# Fitting a Minibinder to a DUF2489 Domain

A surface that mixes acidic, basic and aromatic side chains poses an awkward chemical problem: a partner must cover the nonpolar patches while compensating the polar groups it takes away from water. The target here, a DUF2489 domain-containing protein from Gammaproteobacteria, presented such a surface to a helical minibinder of 93 residues. All structures and binding outcomes described here were computed, not measured.

Target sequence: MDVKDQEKIIDTCQSLVNDDINFIEGCRQLVSLRNQLNLENDSDFLPFVGVASETDGYPEPSIRENFSSDYLKRIDEEVSDYIALVRPSIVDACSALISKYKVL

Starting binder sequence: MEEKILELVEKQFPELYPAVERRLRRAVELAKKAASLEEGIRKIAKVMLERAEYVKPDTPLGKLYKMLMEEYGEDEEGFKKILAKVIESGKKQ

Here is the predicted structure of the unmutated complex.
């Protein structure tokens, strides 16, 4: 794993903690990095995998205009409730990853 | 890795690719674990079409679903045929 990849993990985690990134997109980015870097056995990523799995149907911001307003309103409410439920766990998971790679 | 499939879809369907990229990547990962190419294509089609009823017709994703209906007369089966064509095109280069 090169230094640029470690920096991407830390930056995404910090953005999630600071609420500077769309919550679902940030989790998806960490899952994408996990897969790209062959870190499937690293349990520190499991909380983000769980979020990505539960929200797989949630449209990315760039493609929301493809979907009806009624659907978007409904799914936004469901995802918002889910985010409120899991946010503490995601913040803890971000802290773990930041600590893991910042020492390097 | 199924990078050729993703590159081919991006090149051949540039207007569609942003709307399907993430789920296509997931579907390709599932296809790598499938017992056969046909099983992998079926899983991709199922994942991609589950949201079809919520999509506006005059958008890139809506145009995909319309194309499936017009060319193949099927929602899931038409999508399988399009994916098969994309895969075969990548092999011919």
């Amino acid at each position: 794993m090169d230094v640029k990849d470690q920096e991407k993990i830390i930056d995404t985690c910090q953005s999630l903690v600071n609420d500077d990134i769309n919550f679902i997109e940030g989790c998806r980015q960490l899952v994408s990095l996990r897969n790209q870097l062959n870190l499937e056995n690293d349990s520190d990523f499991l909380p983000f995998v769980g979020v990505a799995s539960e929200t797989d149907g949630y449209p990315e911001p760039s493609i929301r205009e493809n979907f009806s307003s009624d659907y978007l309103k409904r799914i936004d409410e469901e995802v918002s409730d889910y985010i409120a439920l899991v946010r503490p766990s995601i913040v803890d998971a971000c802290s773990a990853l930041i600590s893991k790679y910042k020492v390097l | 890795m199924e990078e050729k499939i993703l590159e081919l879809v991006e090149k051949q369907f540039p207007e569609l690719y942003p709307a399907v990229e993430r789920r296509l990547r997931r579907a390709v990962e599932l296809a790598k674990k499938a017992a056969s190419l046909e099983e992998g294509i079926r899983k991709i089609a199922k994942v991609m079409l589950e949201r079809a009823e919520y999509v506006k017709p005059d958008t890139p994703l809506g145009k995909l679903y319309k194309m499936l209906m017009e060319e193949y007369g099927e929602d899931e089966e038409g999508f399988k045929k399009i994916l098969a064509k994309v895969i075969e095109s990548g092999k011919k280069q």

Each design was made from, and compared with, the best one so far, called the working design. Substitutions always refer to the binder.

## Design 1: R51E

Arg51, in binder helix 3, lay against target Gly57 and Phe67 and hydrogen-bonded to the Gly57 backbone. Carrying R51E, the binder was predicted to attach far more firmly, and this became the working design.

Glu51 kept only the Phe67 contact. Elsewhere, binder Arg23 switched its salt bridge from target Asp56 to Glu60, while binder Glu29 and Lys43 gained hydrogen bonds to target Asn35 and Ser53, respectively. The benefit may have come from this wider rearrangement.

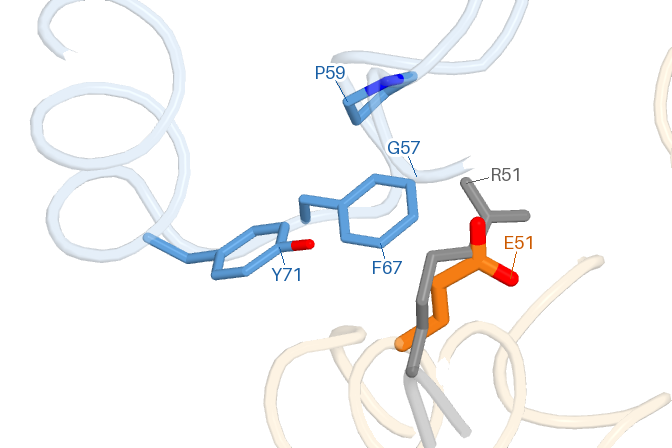
R51E, with the old side chain gray, the new one orange, and target Gly57, Pro59, Phe67 and Tyr71 blue. Throughout, dashed lines are the polar contacts of just the one model drawn; some don't hold up in repeat predictions, and the text doesn't count them.

## Design 2: A27L

Ala27, in binder helix 2, had no lasting contact with the target. Between A27L and the working design, the predicted advantage went heavily to the working design.

No reliable bound arrangement emerged. The larger leucine may have been hard to accommodate in this particular sequence, but there were no contacts to confirm it.

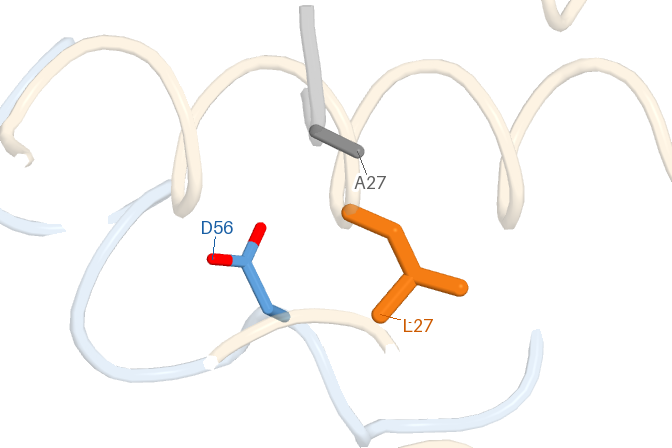
A27L laid onto the earlier design's pose, beside target Asp56.

## Design 3: E29Q, K43Q and Y54I

Binder Glu29, in helix 2, hydrogen-bonded to target Asn35. In helix 3, Lys43 bonded to target Ser53 and paired with Asp56, while Tyr54 rested on target Tyr71 and shared a backbone hydrogen bond with Ser68. Given all three substitutions, the binder was expected to bind far worse.

The complex could not be modelled with confidence. Losing the lysine's charge or the tyrosine's polar ring could have mattered, but the effects were inseparable.

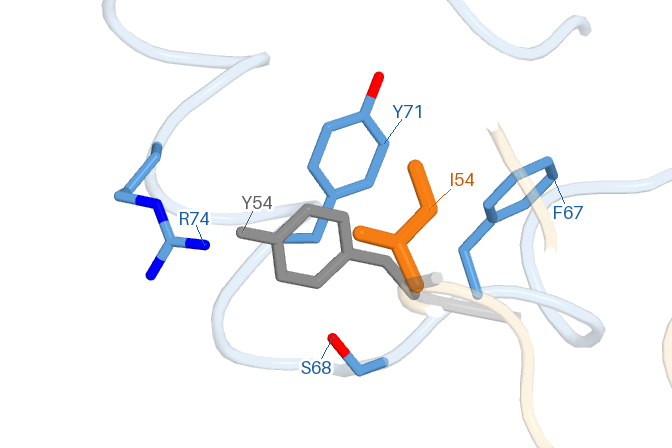
Y54I with target Phe67, Ser68, Tyr71 and Arg74.

## Design 4: G40F

Gly40, in binder helix 3, made no consistent target contact. With G40F, the binder was modelled as holding the target much more loosely.

Its placement became uncertain. Glycine fits where helices approach closely, so a phenyl ring may have disturbed the binder's own packing.

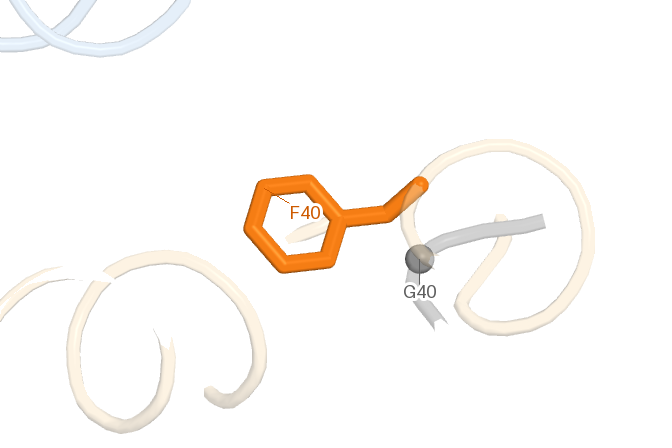
G40F, with no target residue near enough to be drawn.

## Design 5: K43I, I44Y and E50L

Along binder helix 3, Lys43 engaged target Ser53 and Asp56, Ile44 touched target Asp56, and Glu50 met target Tyr71 and formed a salt bridge with Arg74. In short, the prediction for these substitutions was much worse.

None of the new side chains held a steady contact, and binder Val47 left target Asp56 and Gly57. Exchanging two paired charges for hydrocarbon plausibly contributed.

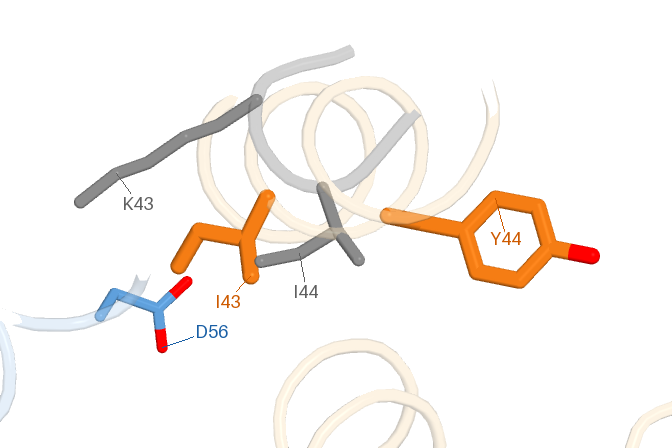
K43I and I44Y near target Asp56, with the old binder laid onto the new pose.

## Design 6: L16A

Leu16, in binder helix 2, only grazed target Ile63. In the L16A mutant, predicted binding was greatly diminished.

No dependable complex was obtained. So slight a contact hardly explained the loss; the leucine may instead have supported the binder's fold.

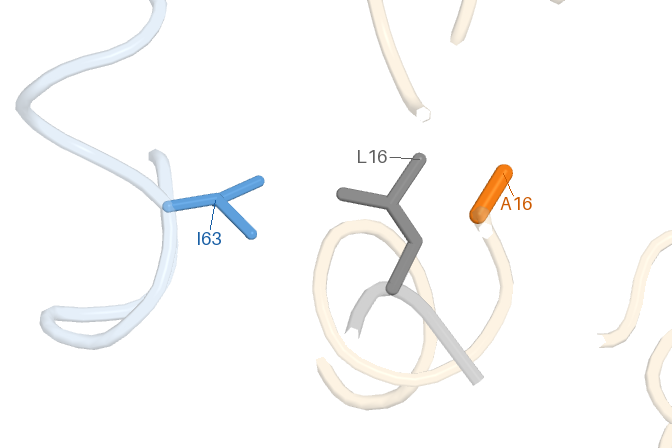
L16A laid onto the earlier design's pose, beside target Ile63.

## Design 7: E51I

Glu51, in binder helix 3, leaned on target Phe67. Carrying E51I, the binder was predicted to attach far less firmly.

Isoleucine might seem a natural partner for an aromatic ring, yet it made no stable contact, and hydrogen bonds to target Asn35 and Ser53 disappeared. Since glutamate outperformed both arginine and isoleucine, its negative charge may have helped position the binder.

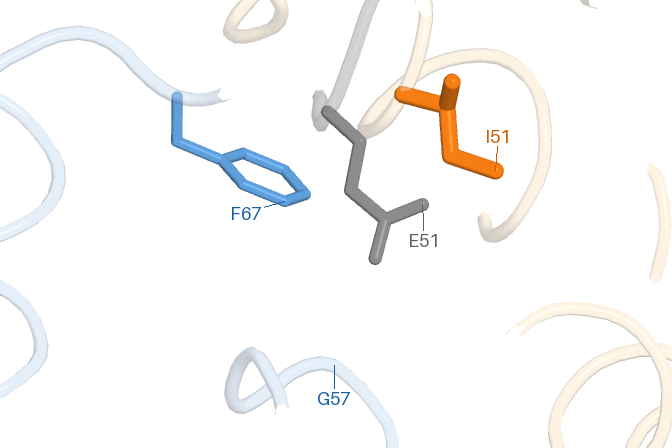
E51I with target Gly57 and Phe67.

## Design 8: V55Y

Val55, in the binder loop after helix 3, sat against target Asn66. Set against V55Y, the working design held a large predicted advantage.

The variant found no convincing position on the target. A tyrosine ring was perhaps too bulky where the two loops met.

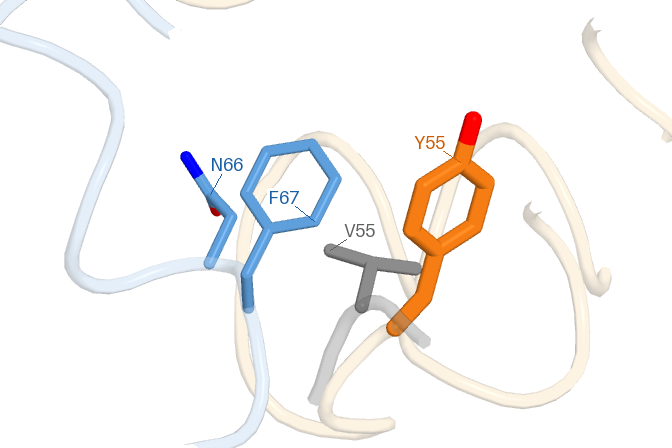
V55Y with target Asn66 and Phe67.

## Design 9: A19Y, V55I and L61H

Binder Ala19, in helix 2, touched target Ile63, and loop residue Val55 touched target Asn66. Binder Leu61, in helix 4, contacted target Asn66 and Phe67, with its backbone hydrogen-bonded to Asn66. Given these substitutions, the binder was expected to bind much worse.

Tyr19 spread across target Pro59, Ile63 and Phe67, Ile55 shifted to Phe67, and His61 kept both neighbours but lost the hydrogen bond. The added bulk may have displaced polar interactions, although no single substitution could be blamed.

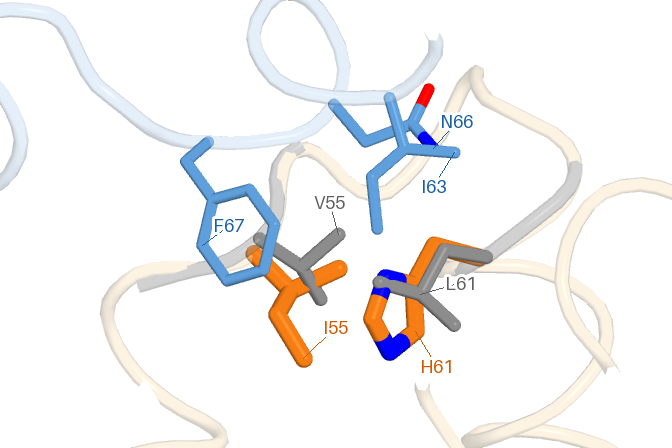
L61H and V55I with target Ile63, Asn66 and Phe67.

## Design 10: Y54F

Tyr54, at the end of binder helix 3, lay on target Tyr71 and bonded backbone to backbone with Ser68. With Y54F, the modelled grip was looser.

Phenylalanine preserved both interactions, so the contacts did not explain the decline. Only the hydroxyl had been removed, suggesting that polarity was useful here.

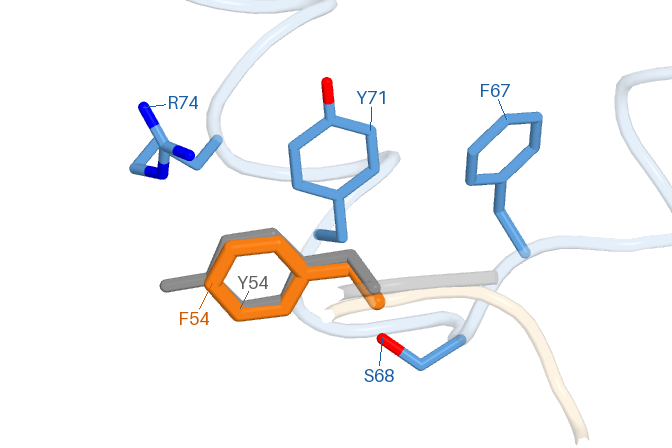
Y54F with target Phe67, Ser68, Tyr71 and Arg74.

## Design 11: R22H, R23K and E50F

In binder helix 2, Arg22 formed salt bridges with target Asp56 and Glu60, bonded to the Asp56 backbone and pressed against the like-charged Arg28. Binder Arg23 also paired with target Glu60, while Glu50, in helix 3, engaged target Tyr71 and Arg74. The computed verdict on this combination was far worse.

No trustworthy binding geometry remained. Histidine is mostly uncharged, lysine offers fewer hydrogen bonds than arginine, and phenylalanine cannot form salt bridges, so several charge pairs probably suffered together.

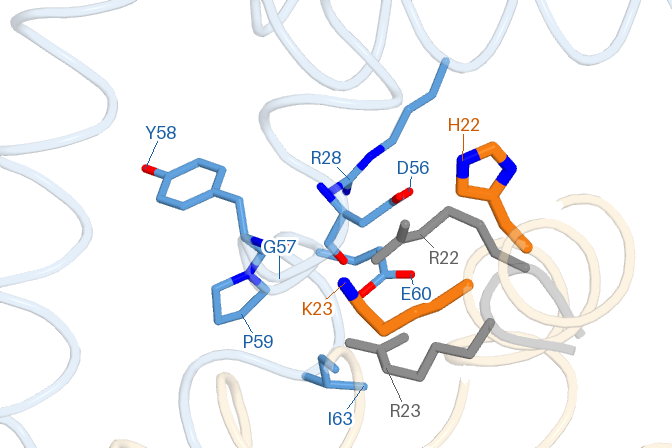
R22H and R23K laid onto the earlier design's pose, near target Arg28, Asp56, Glu60 and Ile63.

## Design 12: A27L, K33E and Y54N

Ala27 and Lys33, in binder helix 2, had no steady partners, whereas binder Tyr54 contacted target Ser68 and Tyr71. In the triple mutant, predicted binding was enhanced, and it became the working design.

Leu27 reached target Asp56, Glu33 formed a salt bridge with target Arg34, and Asn54 retained the tyrosine's contacts. Binder Arg23 also regained target Asp56. The new charge pairing was a plausible contributor, but no substitution was isolated as the cause. A27L had fared badly alone, so its effect evidently depended on its companions.

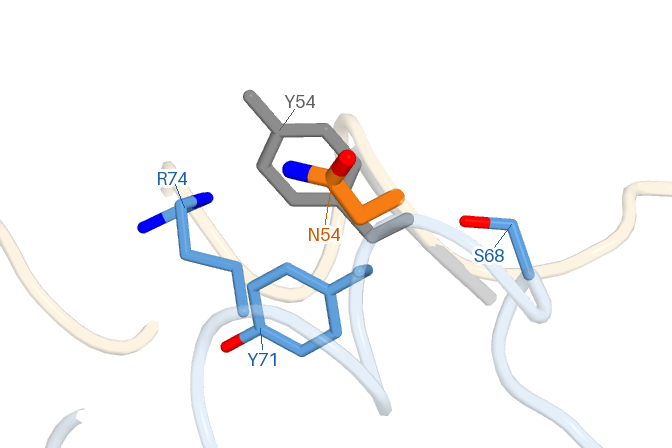
Y54N with target Ser68, Tyr71 and Arg74.

## Design 13: A19E, R26E and L30A

In binder helix 2, Ala19 now touched target Glu60, Arg26 lay against target Arg28 and paired with Asp56, and Leu30 touched target Ser53. Carrying these substitutions, the binder was predicted to attach much less firmly.

Glu19 moved to target Ile63, Glu26 sat near target Glu60, and Ala30 met target Asp56, which lost its salt bridges to binder positions 23 and 26. Repulsion from the acidic loop seemed likely, though shortening Leu30 could also have mattered.

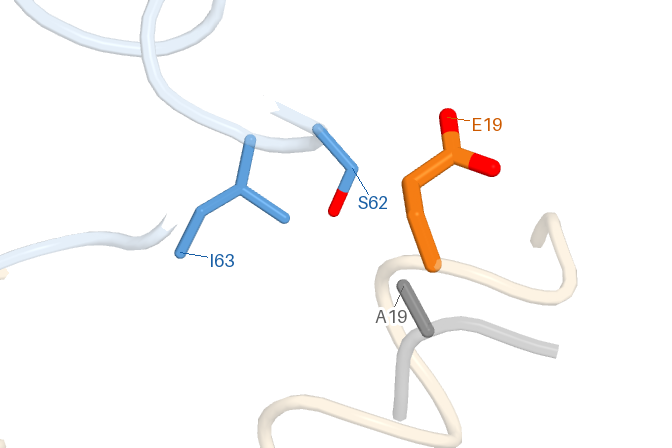
A19E near target Ser62 and Ile63, with the old binder laid onto the new pose.

## Design 14: N54I

Binder Asn54 touched target Tyr71 and maintained the backbone hydrogen bond with Ser68. The computed comparison with N54I favored the working design.

Ile54 contacted target Phe67 and Tyr71, but the hydrogen bond vanished and binder Glu50 left Tyr71. Branching near the backbone may have shifted the helix end. As with Y54F, the less polar side chain fared worse.

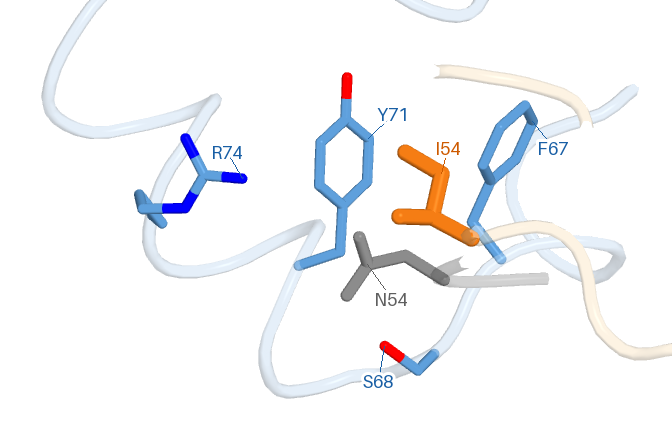
N54I with target Phe67, Ser68, Tyr71 and Arg74.

## Design 15: V47N

Val47, in binder helix 3, just brushed target Gly57. Given V47N, the binder was expected to bind better, and the substitution was carried forward.

Asn47 settled against Gly57 and hydrogen-bonded to target Asp56. Binder Glu29 gained a salt bridge with target Arg34, although binder Leu27 lost its Asp56 contact. An amide, similar in size to valine but able to donate hydrogen bonds, probably suited the acidic loop better.

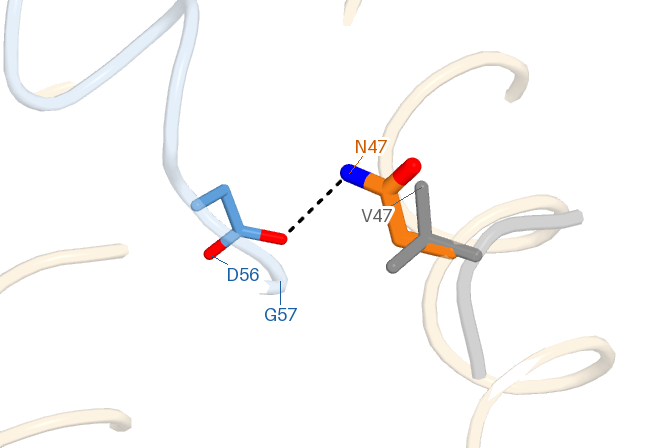
V47N with target Asp56 and Gly57.

## Design 16: R23N

Arg23, in binder helix 2, formed a salt bridge with target Asp56. With R23N, the binder was modelled as binding more loosely.

Asn23 hydrogen-bonded to target Glu60 instead, and binder Glu29 lost its pairing with target Arg34. A short, neutral amide apparently could not replace a long, positive side chain beside these carboxylates.

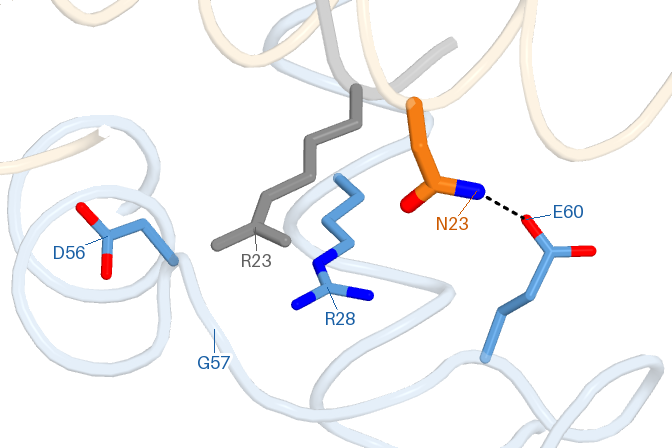
R23N with target Arg28, Asp56, Gly57 and Glu60.

## Design 17: L30E

Leu30, in binder helix 2, covered Val49, Ala52 and Ser53 on a target helix. In the L30E mutant, predicted binding was diminished.

Glu30 kept Ala52 but approached the like charge of target Asp56, while binder Arg22 and Arg23 lost their respective salt bridges to target Glu60 and Asp56. Arg23 paired with Glu60 instead, which presumably failed to offset the repulsion and lost nonpolar packing.

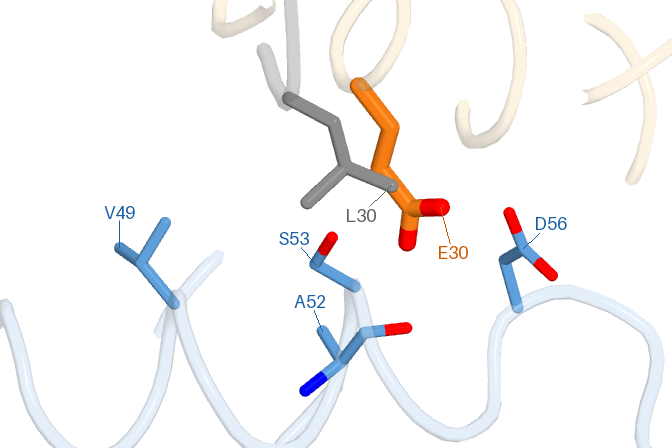
L30E with target Val49, Ala52, Ser53 and Asp56.

## What the target asked of a binder

The best overall was Design 15, which combined A27L, K33E, V47N, R51E and Y54N. It was predicted to bind far better than the starting binder, with a confidently modelled interface.

Final binder sequence: MEEKILELVEKQFPELYPAVERRLRRLVELAKEAASLEEGIRKIAKNMLEEAENVKPDTPLGKLYKMLMEEYGEDEEGFKKILAKVIESGKKQ

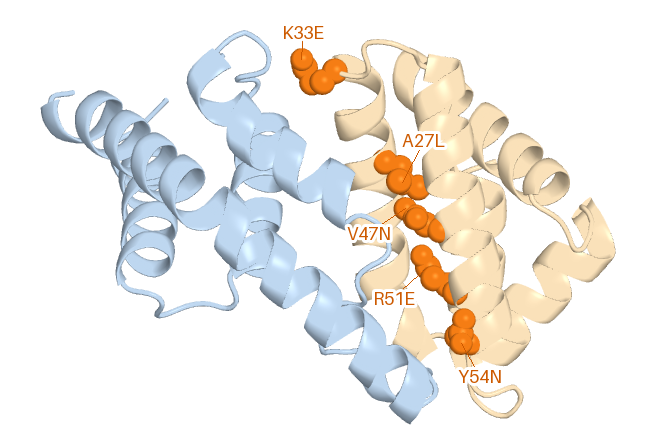
The final complex, with the target pale blue, the binder pale orange, and side chains that differ from the start as orange spheres.

Along binder helix 2, the predictions favored local matching of chemistry: arginines at 22 and 23 for target Glu60 and Asp56, and leucine at 30 for the patch around target Val49. Glutamates at 29 and 33 faced target Arg34, though neither was tested alone.

Along helix 3, they favored asparagine at 47 to bond with target Asp56, glutamate at 51, and a polar residue at 54 that preserved the backbone bond to target Ser68. Binder Lys43 and Glu50 were retained on the evidence of combined substitutions only. Beyond that helix, binder Val55, Lys56, Thr59 and Leu61 enclosed target Asn66 and Phe67.

The predictions disfavored new acidic side chains on helix 2 near target Asp56 and Glu60, hydrophobic replacements for the polar contacts of helix 3, and aromatic bulk at 40 or 55. They also favored keeping binder Leu16, which mattered despite scarcely reaching the target.